How does an antibody grip a surface where greasy side chains sit among charges of both signs? This site on a DUF2969 domain-containing protein from Apilactobacillus combines a helix bearing acidic and hydrophobic residues, a strand, and a lysine-rich N-terminal segment.

Target sequence: MSKGKKNIEVTLDTQNVNGEEREVLFVGKQEVGFIRQMDEEKFEAVFDEDNVFKAKSLDEGIELLISQYNLHKG

Starting antibody Fv: VH: EVQLVESGGGLVQPGGSLRLSCAASGFTFNVYYMNWVRQAPGKGLEWVGEIGNILNGGTTHYAESVKGRFTISRDDSKNSLYLQMNSLKTEDTAVYYCARDIMKVPTPNGPRVFDGPWGQGTTVTVSS VL: DIVMTQTPLSLSVTPGQPASISCKSSQSLVDSDGITALNWVLQKPGQSPQRLIYEASYRESGVPDRFSGSGSGTDFTLKISRVEAEDVGVYYCMQDLSPYTFGQGTKLEIK

This is the structural model for those sequences.
Amino acid sequence: MSKGKKNIEVTLDTQNVNGEEREVLFVGKQEVGFIRQMDEEKFEAVFDEDNVFKAKSLDEGIELLISQYNLHKG
Amino acid sequence: EVQLVESGGGLVQPGGSLRLSCAASGFTFNVYYMNWVRQAPGKGLEWVGEIGNILNGGTTHYAESVKGRFTISRDDSKNSLYLQMNSLKTEDTAVYYCARDIMKVPTPNGPRVFDGPWGQGTTVTVSS
Amino acid sequence: DIVMTQTPLSLSVTPGQPASISCKSSQSLVDSDGITALNWVLQKPGQSPQRLIYEASYRESGVPDRFSGSGSGTDFTLKISRVEAEDVGVYYCMQDLSPYTFGQGTKLEIK
């Protein structure tokens, strides 16, 4: 039994898009969405055009994207 | 802040049933695997079981000592974890804790770790 | 089930002195991804348990660096470089390959 079943096969990578740093969430090779920082305690978690969520931290943004991915697979 | 609050403990006779609840707040509950752990008076910690998240399909695993008598469930819409205990025995007397499992997200700069806190516990006493 | 054996079961330490706790598992704790599934958990008097160390050697957030974990395979050690009064409690090793199992615990007291 691998511990991998308890952790979603999720990775986070920092990318620069047009001068803006983003934290991009992947499940395997699939890009799920990204998080960008708007201000010190203001983040946006962007799943798609219709699903953009406000967050107070990078960690909250990561959780929100994972939650959205889980909901669309379940 | 992350909080886990257990409830539903009490005094019950052998052969009886009891349902424990764990209310979660301050984090996205449906992302995490969850655990129940117990501690008999004056004794060490004993794992009771786990339940996976939505992507896992909510798969449960149990310690041999409770298989067939205890059932773990979760309701993600209520941010709640449950432990249904049936056919209780005196050796089930313990403080019962819920615990969030640790989550690790790899990044090129090292893993980002989401800690696995424990609740405050709820006491179950199985006695005649 | 994987058996976790701790030594010593009780330890009395003068403040400022080091402490060392051993944990042995009945089989390797290295999973298929090469990750060592060994944790150290502290339960302070009157409190719920808290994880100190995961994956044999990594500290959780807020855990002082006087705590260190080491070991591989089946033999693991938790060290406290200088014991402080707040370190009193019972220390458990725990493996988290399913099903999870705990060691018997090591009670740490101040002399």

Every structure and binding effect here is a computer prediction, not a measurement. Numbering is sequential along each chain, and antibody residues are marked heavy or light. Each mutant is made from, and compared with, the parent: the best design so far.

## Arginine at heavy 114

Q: Heavy Phe114, in CDR-H3, rests against Asp59, Ile62 and Glu63 of the target helix. What happens on changing heavy phenylalanine 114 to arginine?

A: Predicted affinity is far lower, and the parent stays. No reliable pose emerges, so we can only infer that a charge complementary to the nearby acids cannot replace the ring's packing.

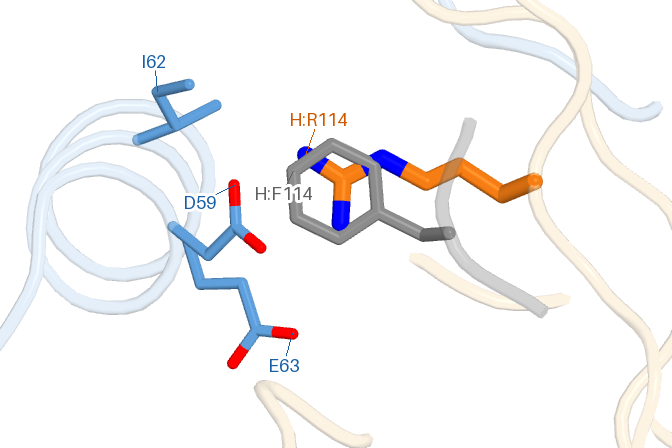
Heavy phenylalanine 114 to arginine, laid onto the parent's pose, with the old side chain gray, the new one orange, and target Asp59, Ile62 and Glu63 blue. Dashes in these pictures mark polar contacts in a single prediction; only those that persist from model to model count as bonds in the text.

## Lysine at heavy 106

Q: Heavy Pro106, also in CDR-H3, touches target Thr11 and shares a backbone hydrogen bond with target Leu12. What do you expect from heavy proline 106 to lysine?

A: A large predicted gain makes this the new parent. The lysine keeps those contacts and adds a salt bridge to target Glu9 and a backbone hydrogen bond with target Val10, although heavy Pro108 leaves target Asp13. Proline lacks a backbone NH, so lysine probably helps both through strand pairing and through charge.

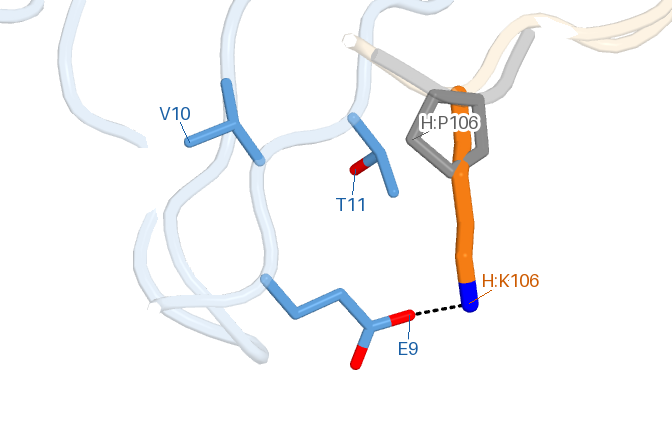
Heavy proline 106 to lysine, with target Glu9, Val10 and Thr11.

## Charges in both CDR3 loops

Q: Heavy Arg112 lies against target Leu58 and forms a salt bridge with target Asp59. Heavy Arg100 grazes target Glu63, and light Leu97 grazes the target's N-terminus. What follows from heavy arginine 100 to phenylalanine, heavy arginine 112 to glutamate and light leucine 97 to arginine?

A: The predicted loss is large, and the complex cannot be modelled with confidence. Removing two positive charges and adding an acid beside an acidic helix is a plausible cause, though no single mutation can be blamed.

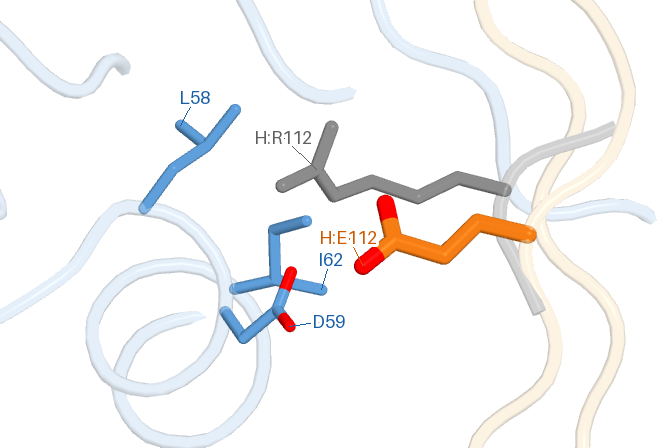
Heavy arginine 112 to glutamate, with target Leu58, Asp59 and Ile62.

## Heavy 102 and 103, light 98

Q: Heavy Met103 contacts target Ile66, heavy Ile102 has no stable target partner, and light Ser98 brushes target Lys3. Suppose we combine heavy isoleucine 102 to leucine, heavy methionine 103 to phenylalanine and light serine 98 to aspartate?

A: Predicted affinity is lower. The phenylalanine reaches target Val10 as well as Ile66, the other two add little, and heavy Leu55 loses target Ile8. The rigid ring may disturb neighboring packing, but its effect is not isolated.

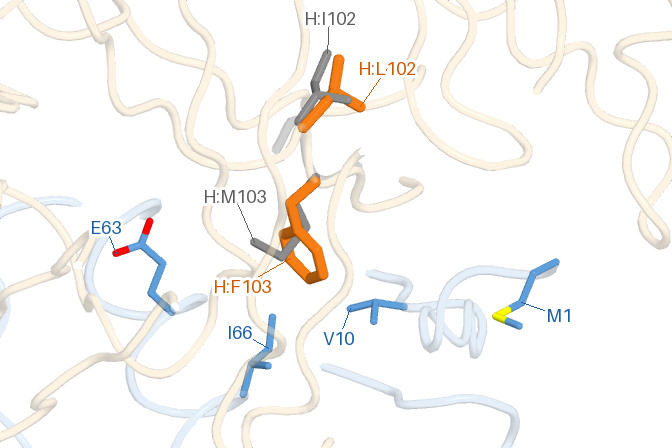
Heavy methionine 103 to phenylalanine and isoleucine 102 to leucine, with target Met1, Val10, Glu63 and Ile66.

## Polar groups in CDR-L3

Q: In this parent, light Asp96, Ser98 and Tyr100 each skim target Lys3. What comes of light aspartate 96 to glycine, serine 98 to glycine and tyrosine 100 to phenylalanine?

A: A large predicted loss. Light Gly96 grazes target Ser2 and Lys3, and the other two make no lasting contact. Such faint contacts do not explain the result; two glycines may loosen the loop.

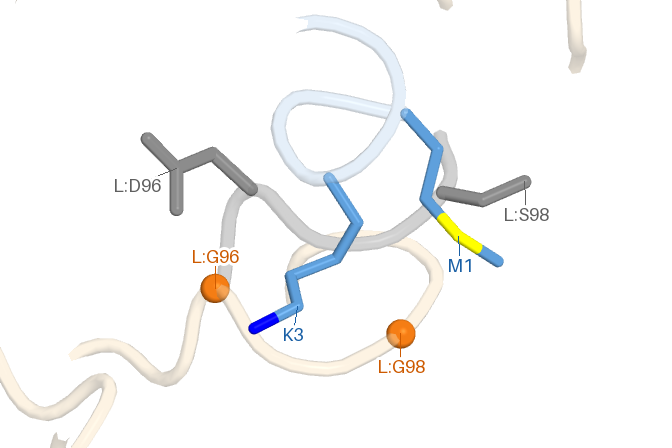
Light aspartate 96 to glycine and serine 98 to glycine, with target Met1 and Lys3.

## Isoleucine at heavy 28

Q: Heavy Thr28, in CDR-H1, sits against target Glu63, hydrogen bonding through both backbone and side chain. How does heavy threonine 28 to isoleucine fare?

A: Predicted affinity is about the same, so the parent stands. Isoleucine keeps the backbone bond and trades the hydroxyl's bond for contact with target Leu64, while heavy Asp101 loses a salt bridge to target Lys6. These changes may cancel.

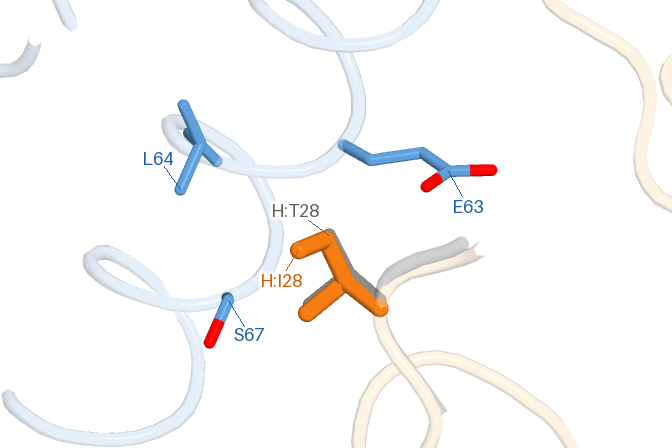
Heavy threonine 28 to isoleucine, with target Glu63, Leu64 and Ser67.

## Heavy 32, 33 and 112

Q: Heavy Tyr32 hydrogen bonds to target Glu63, heavy Tyr33 leans on target Lys6, and heavy Arg112 pairs with target Asp59. What about heavy tyrosine 32 to phenylalanine, tyrosine 33 to serine and arginine 112 to isoleucine?

A: The prediction hardly moves. The pose shifts, with heavy Phe32 on target Glu63, heavy Ser33 on target Met1 and heavy Ile112 on target Ile62. New helix contacts from heavy Asn30 and Val31 may offset the lost polar bonds. The salt bridge to target Asp59 seems dispensable in this setting.

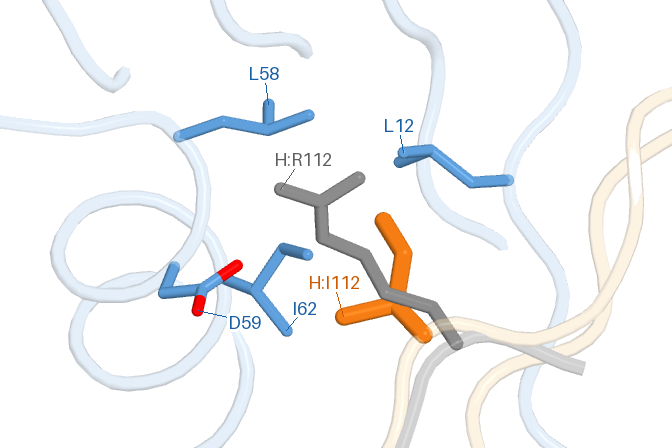
Heavy arginine 112 to isoleucine, with target Leu12, Leu58, Asp59 and Ile62.

## Isoleucine at heavy 32

Q: Heavy Tyr32 presses against target Glu63 besides hydrogen bonding to it. What does heavy tyrosine 32 to isoleucine do?

A: It gives far lower predicted affinity and no trustworthy pose. Since phenylalanine is tolerated in the previous combination, the aromatic ring probably matters more than the hydroxyl.

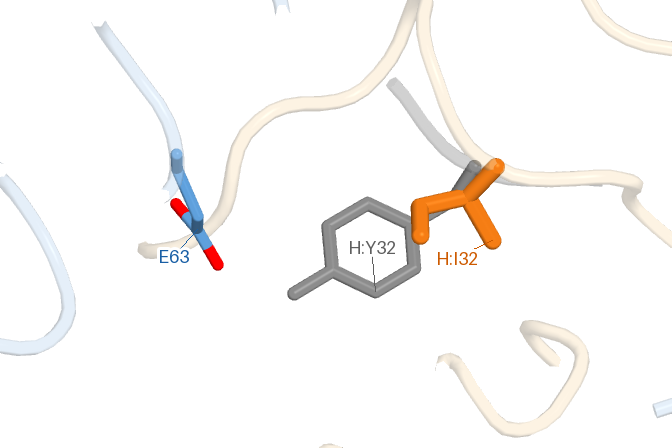
Heavy tyrosine 32 to isoleucine, laid onto the parent's pose, with target Glu63.

## Arginine at light 97

Q: Light Leu97, in CDR-L3, brushes target Met1, Ser2 and Lys3. What is the effect of light leucine 97 to arginine alone?

A: Predicted affinity holds level, and the arginine finds no steady partner. This points to the heavy-chain mutations as the likelier trouble in the earlier mutant containing it.

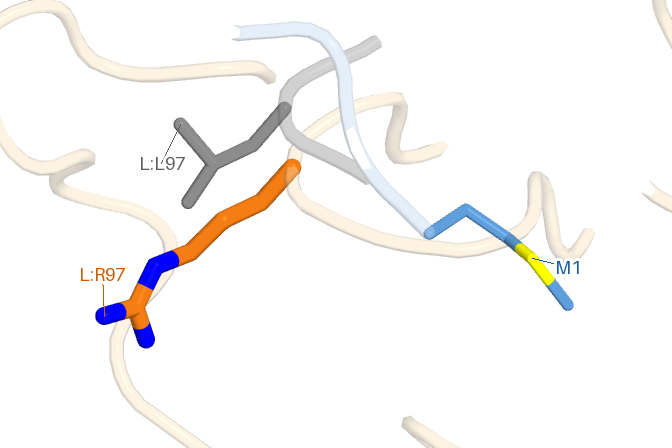
Light leucine 97 to arginine, with target Met1.

## Threonine at light 100

Q: Light Tyr100 makes glancing contact with target Lys3. Where does light tyrosine 100 to threonine leave us?

A: At roughly the same predicted affinity. Threonine also grazes that lysine, and heavy Leu55 loses target Ile8. The ring seems unnecessary here, and losing the heavy Leu55 contact need not be costly.

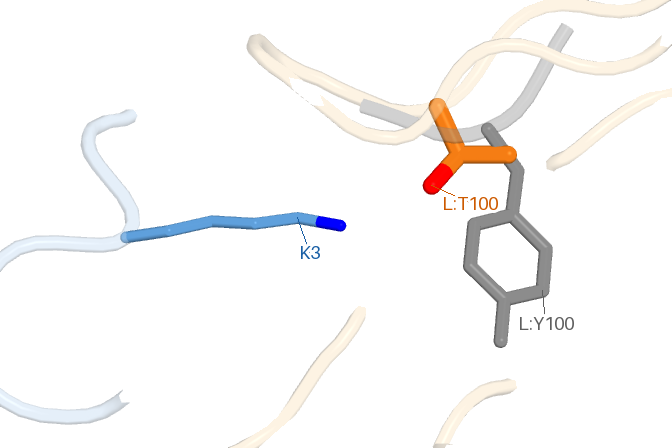
Light tyrosine 100 to threonine, with target Lys3.

## Heavy 28, light 37 and 99

Q: Heavy Thr28 still bonds to target Glu63, while light Ala37 in CDR-L1 and light Pro99 in CDR-L3 have no consistent target contact. What if heavy threonine 28 to isoleucine joins light alanine 37 to arginine and light proline 99 to leucine?

A: Predicted affinity is higher, and all three pass into the new parent. Heavy Ile28 again reaches target Leu64, light Arg37 grazes target Asn7, and light Leu99 bonds backbone to backbone with target Met1. Because the isoleucine alone is neutral, the light mutations probably contribute, perhaps through the backbone NH that replacing proline supplies.

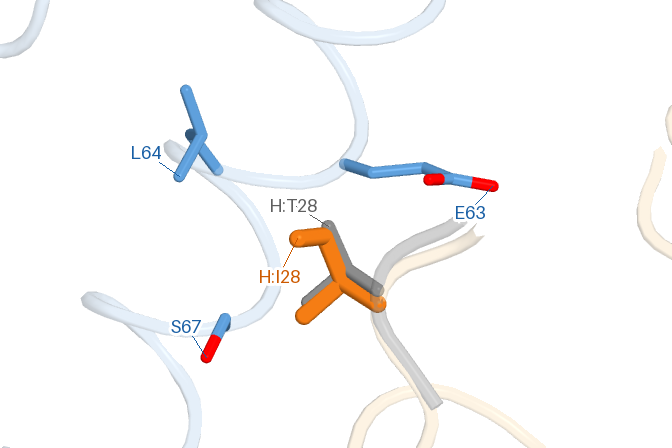
Heavy threonine 28 to isoleucine, with target Glu63, Leu64 and Ser67.

## Valine at heavy 27

Q: Heavy Phe27, in CDR-H1, only just reaches target Glu63. What would you predict for heavy phenylalanine 27 to valine?

A: No appreciable change in predicted affinity, so the parent stays. Valine makes the same marginal contact, suggesting that this ring offers the target little.

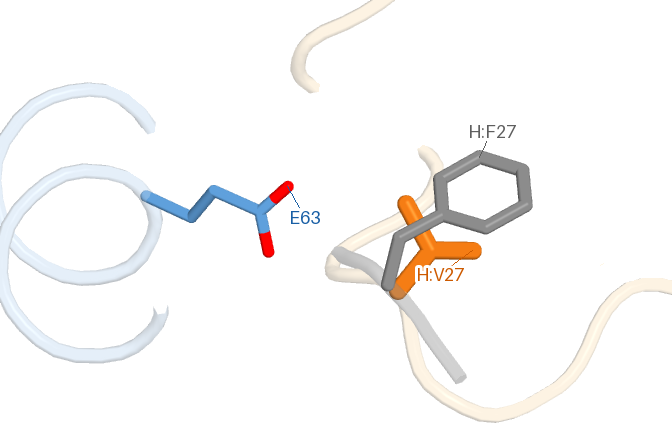
Heavy phenylalanine 27 to valine, with target Glu63.

## Heavy 54, light 37 and 100

Q: Heavy Ile54, in CDR-H2, lies against target Asn70 and Leu71. Light Arg37 skims target Asn7, and light Tyr100 skims target Lys3 and Lys6. What results from heavy isoleucine 54 to lysine, light arginine 37 to glycine and light tyrosine 100 to arginine?

A: A predicted loss. Heavy Lys54 retains only target Asn70, light Gly37 loses touch, and light Arg100 sits near target Lys6. Repulsion between those positive charges is a reasonable suspect, though the mutations are not separated.

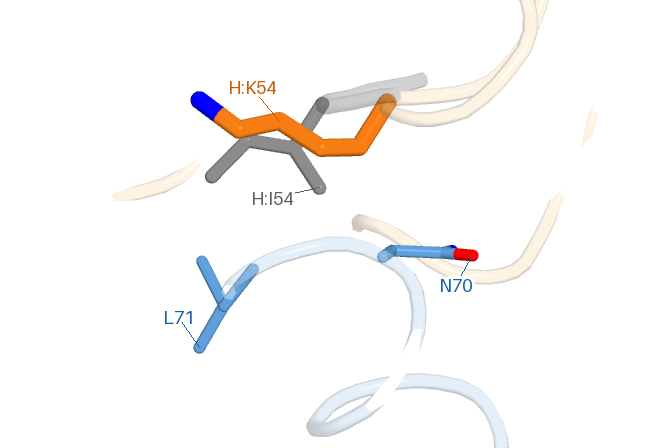
Heavy isoleucine 54 to lysine, with target Asn70 and Leu71.

## Serine at light 33

Q: Light Asp33, in CDR-L1, now brushes target Asn7. How about light aspartate 33 to serine?

A: Predicted affinity is essentially unchanged. Serine brushes the same residue, so the negative charge appears to add little.

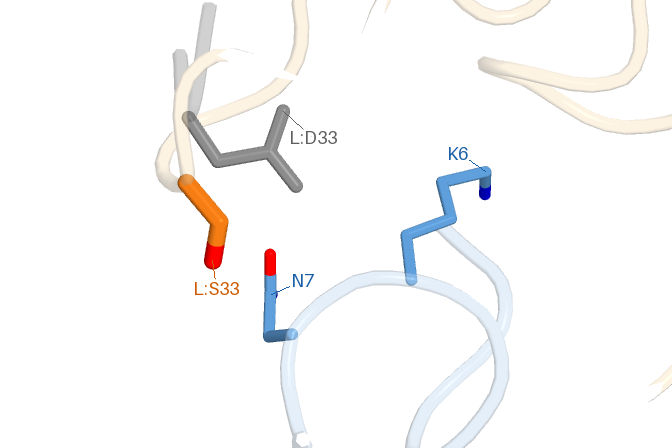
Light aspartate 33 to serine, with target Lys6 and Asn7.

## Heavy 50 and 53, light 33

Q: In CDR-H2, heavy Glu50 has no stable target contact and heavy Asn53 grazes target Asn70; light Asp33 grazes target Asn7. What follows from heavy glutamate 50 to arginine, heavy asparagine 53 to proline and light aspartate 33 to glutamate?

A: This mutant has lower predicted affinity. Heavy Arg50 approaches target Lys5, the other two lose contact, and heavy Ile54 leaves target Asn70. Charge repulsion, a loop reshaped by proline, or both could be responsible.

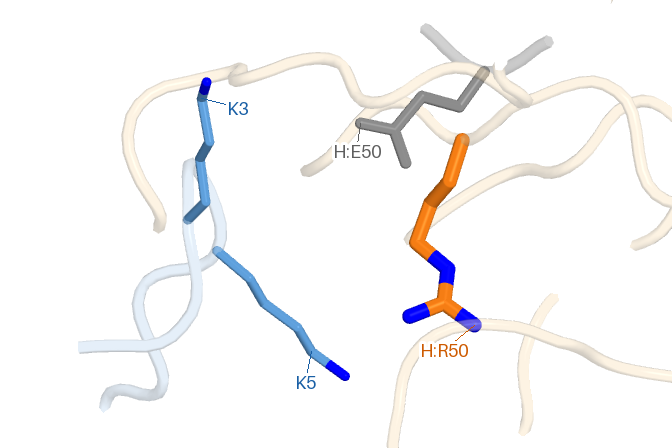
Heavy glutamate 50 to arginine, with target Lys3 and Lys5.

## Glycine at heavy 54

Q: Heavy Ile54 rests on target Asn70 and Leu71. What happens with heavy isoleucine 54 to glycine?

A: Predicted affinity stays about level, although both contacts vanish. That packing apparently contributes little, making it a poor explanation for the loss in the mutant carrying lysine here.

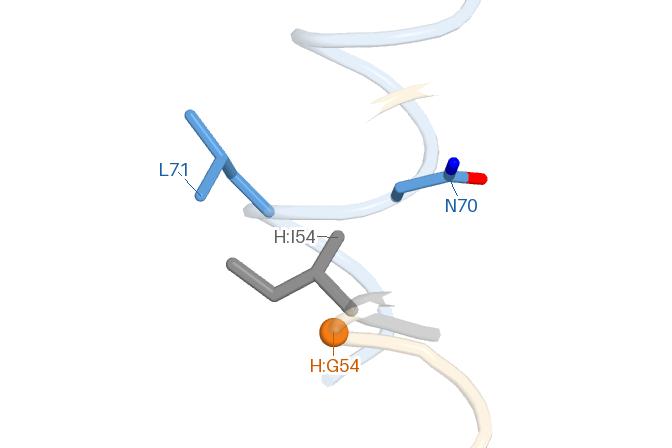
Heavy isoleucine 54 to glycine, with target Asn70 and Leu71.

## Lysine at heavy 114

Q: Heavy Phe114 still covers target Asp59, Ile62 and Glu63. How does heavy phenylalanine 114 to lysine compare?

A: The predicted loss is large. Lysine touches only target Asp59, giving up Ile62 and Glu63. Together with the arginine result, this suggests that the spot needs a broad nonpolar face despite its acidic rim.

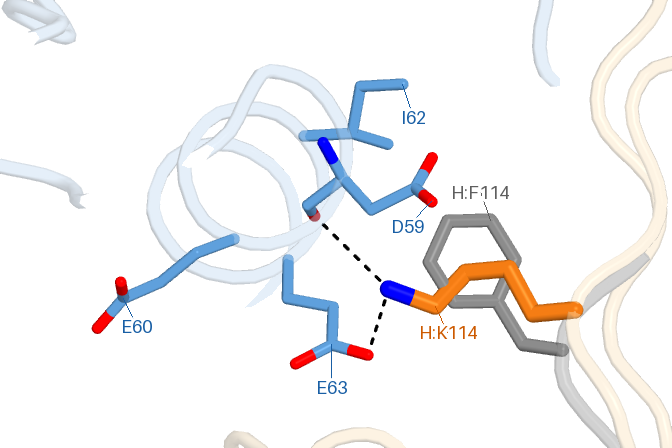
Heavy phenylalanine 114 to lysine, with target Asp59, Glu60, Ile62 and Glu63.

## What the target wants

The best design carries heavy proline 106 to lysine, heavy threonine 28 to isoleucine, light alanine 37 to arginine and light proline 99 to leucine. Its predicted affinity is far higher than the starting design's, and its interface is modelled with confidence.

Final sequence: VH: EVQLVESGGGLVQPGGSLRLSCAASGFIFNVYYMNWVRQAPGKGLEWVGEIGNILNGGTTHYAESVKGRFTISRDDSKNSLYLQMNSLKTEDTAVYYCARDIMKVKTPNGPRVFDGPWGQGTTVTVSS VL: DIVMTQTPLSLSVTPGQPASISCKSSQSLVDSDGITRLNWVLQKPGQSPQRLIYEASYRESGVPDRFSGSGSGTDFTLKISRVEAEDVGVYYCMQDLSLYTFGQGTKLEIK

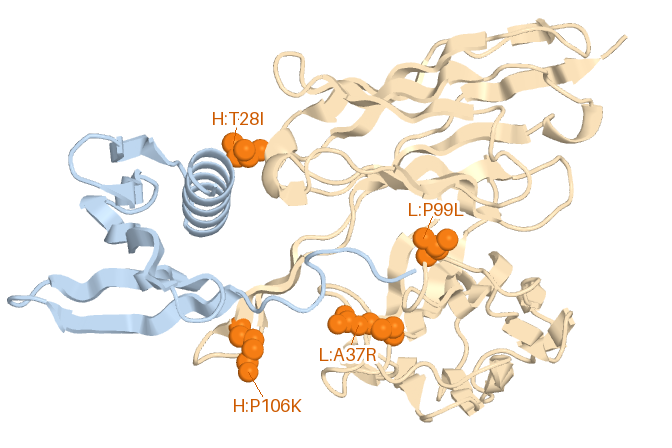
The final complex, with the target pale blue, the antibody pale orange, and side chains that differ from the start as orange spheres.

The predictions favor an interface carried mainly by the heavy chain. Along the strand, they favor lysine at heavy 106, pairing with target Glu9 while its backbone bonds to target Val10 and Leu12. Against the helix, they favor aromatic rings at heavy 114 and 32, beside target Ile62 and Glu63. Heavy Met103 covers target Ile66, and heavy Arg100 and Arg112 meet target Glu63 and Asp59, though the latter pairing appears replaceable. At the N-terminus, the favored design offers target Met1 a backbone partner in light Leu99.

Heavy 27 and 54 and light 33, 97 and 100 each tolerate the single substitution tried. The predictions argue against a positive side chain at heavy 114 and against losing the ring at heavy 32. Less certainly, since the evidence comes from combined mutations, they discourage making CDR-H3 more acidic beside the helix, placing positive charges near target Lys5 and Lys6, and adding glycines to CDR-L3.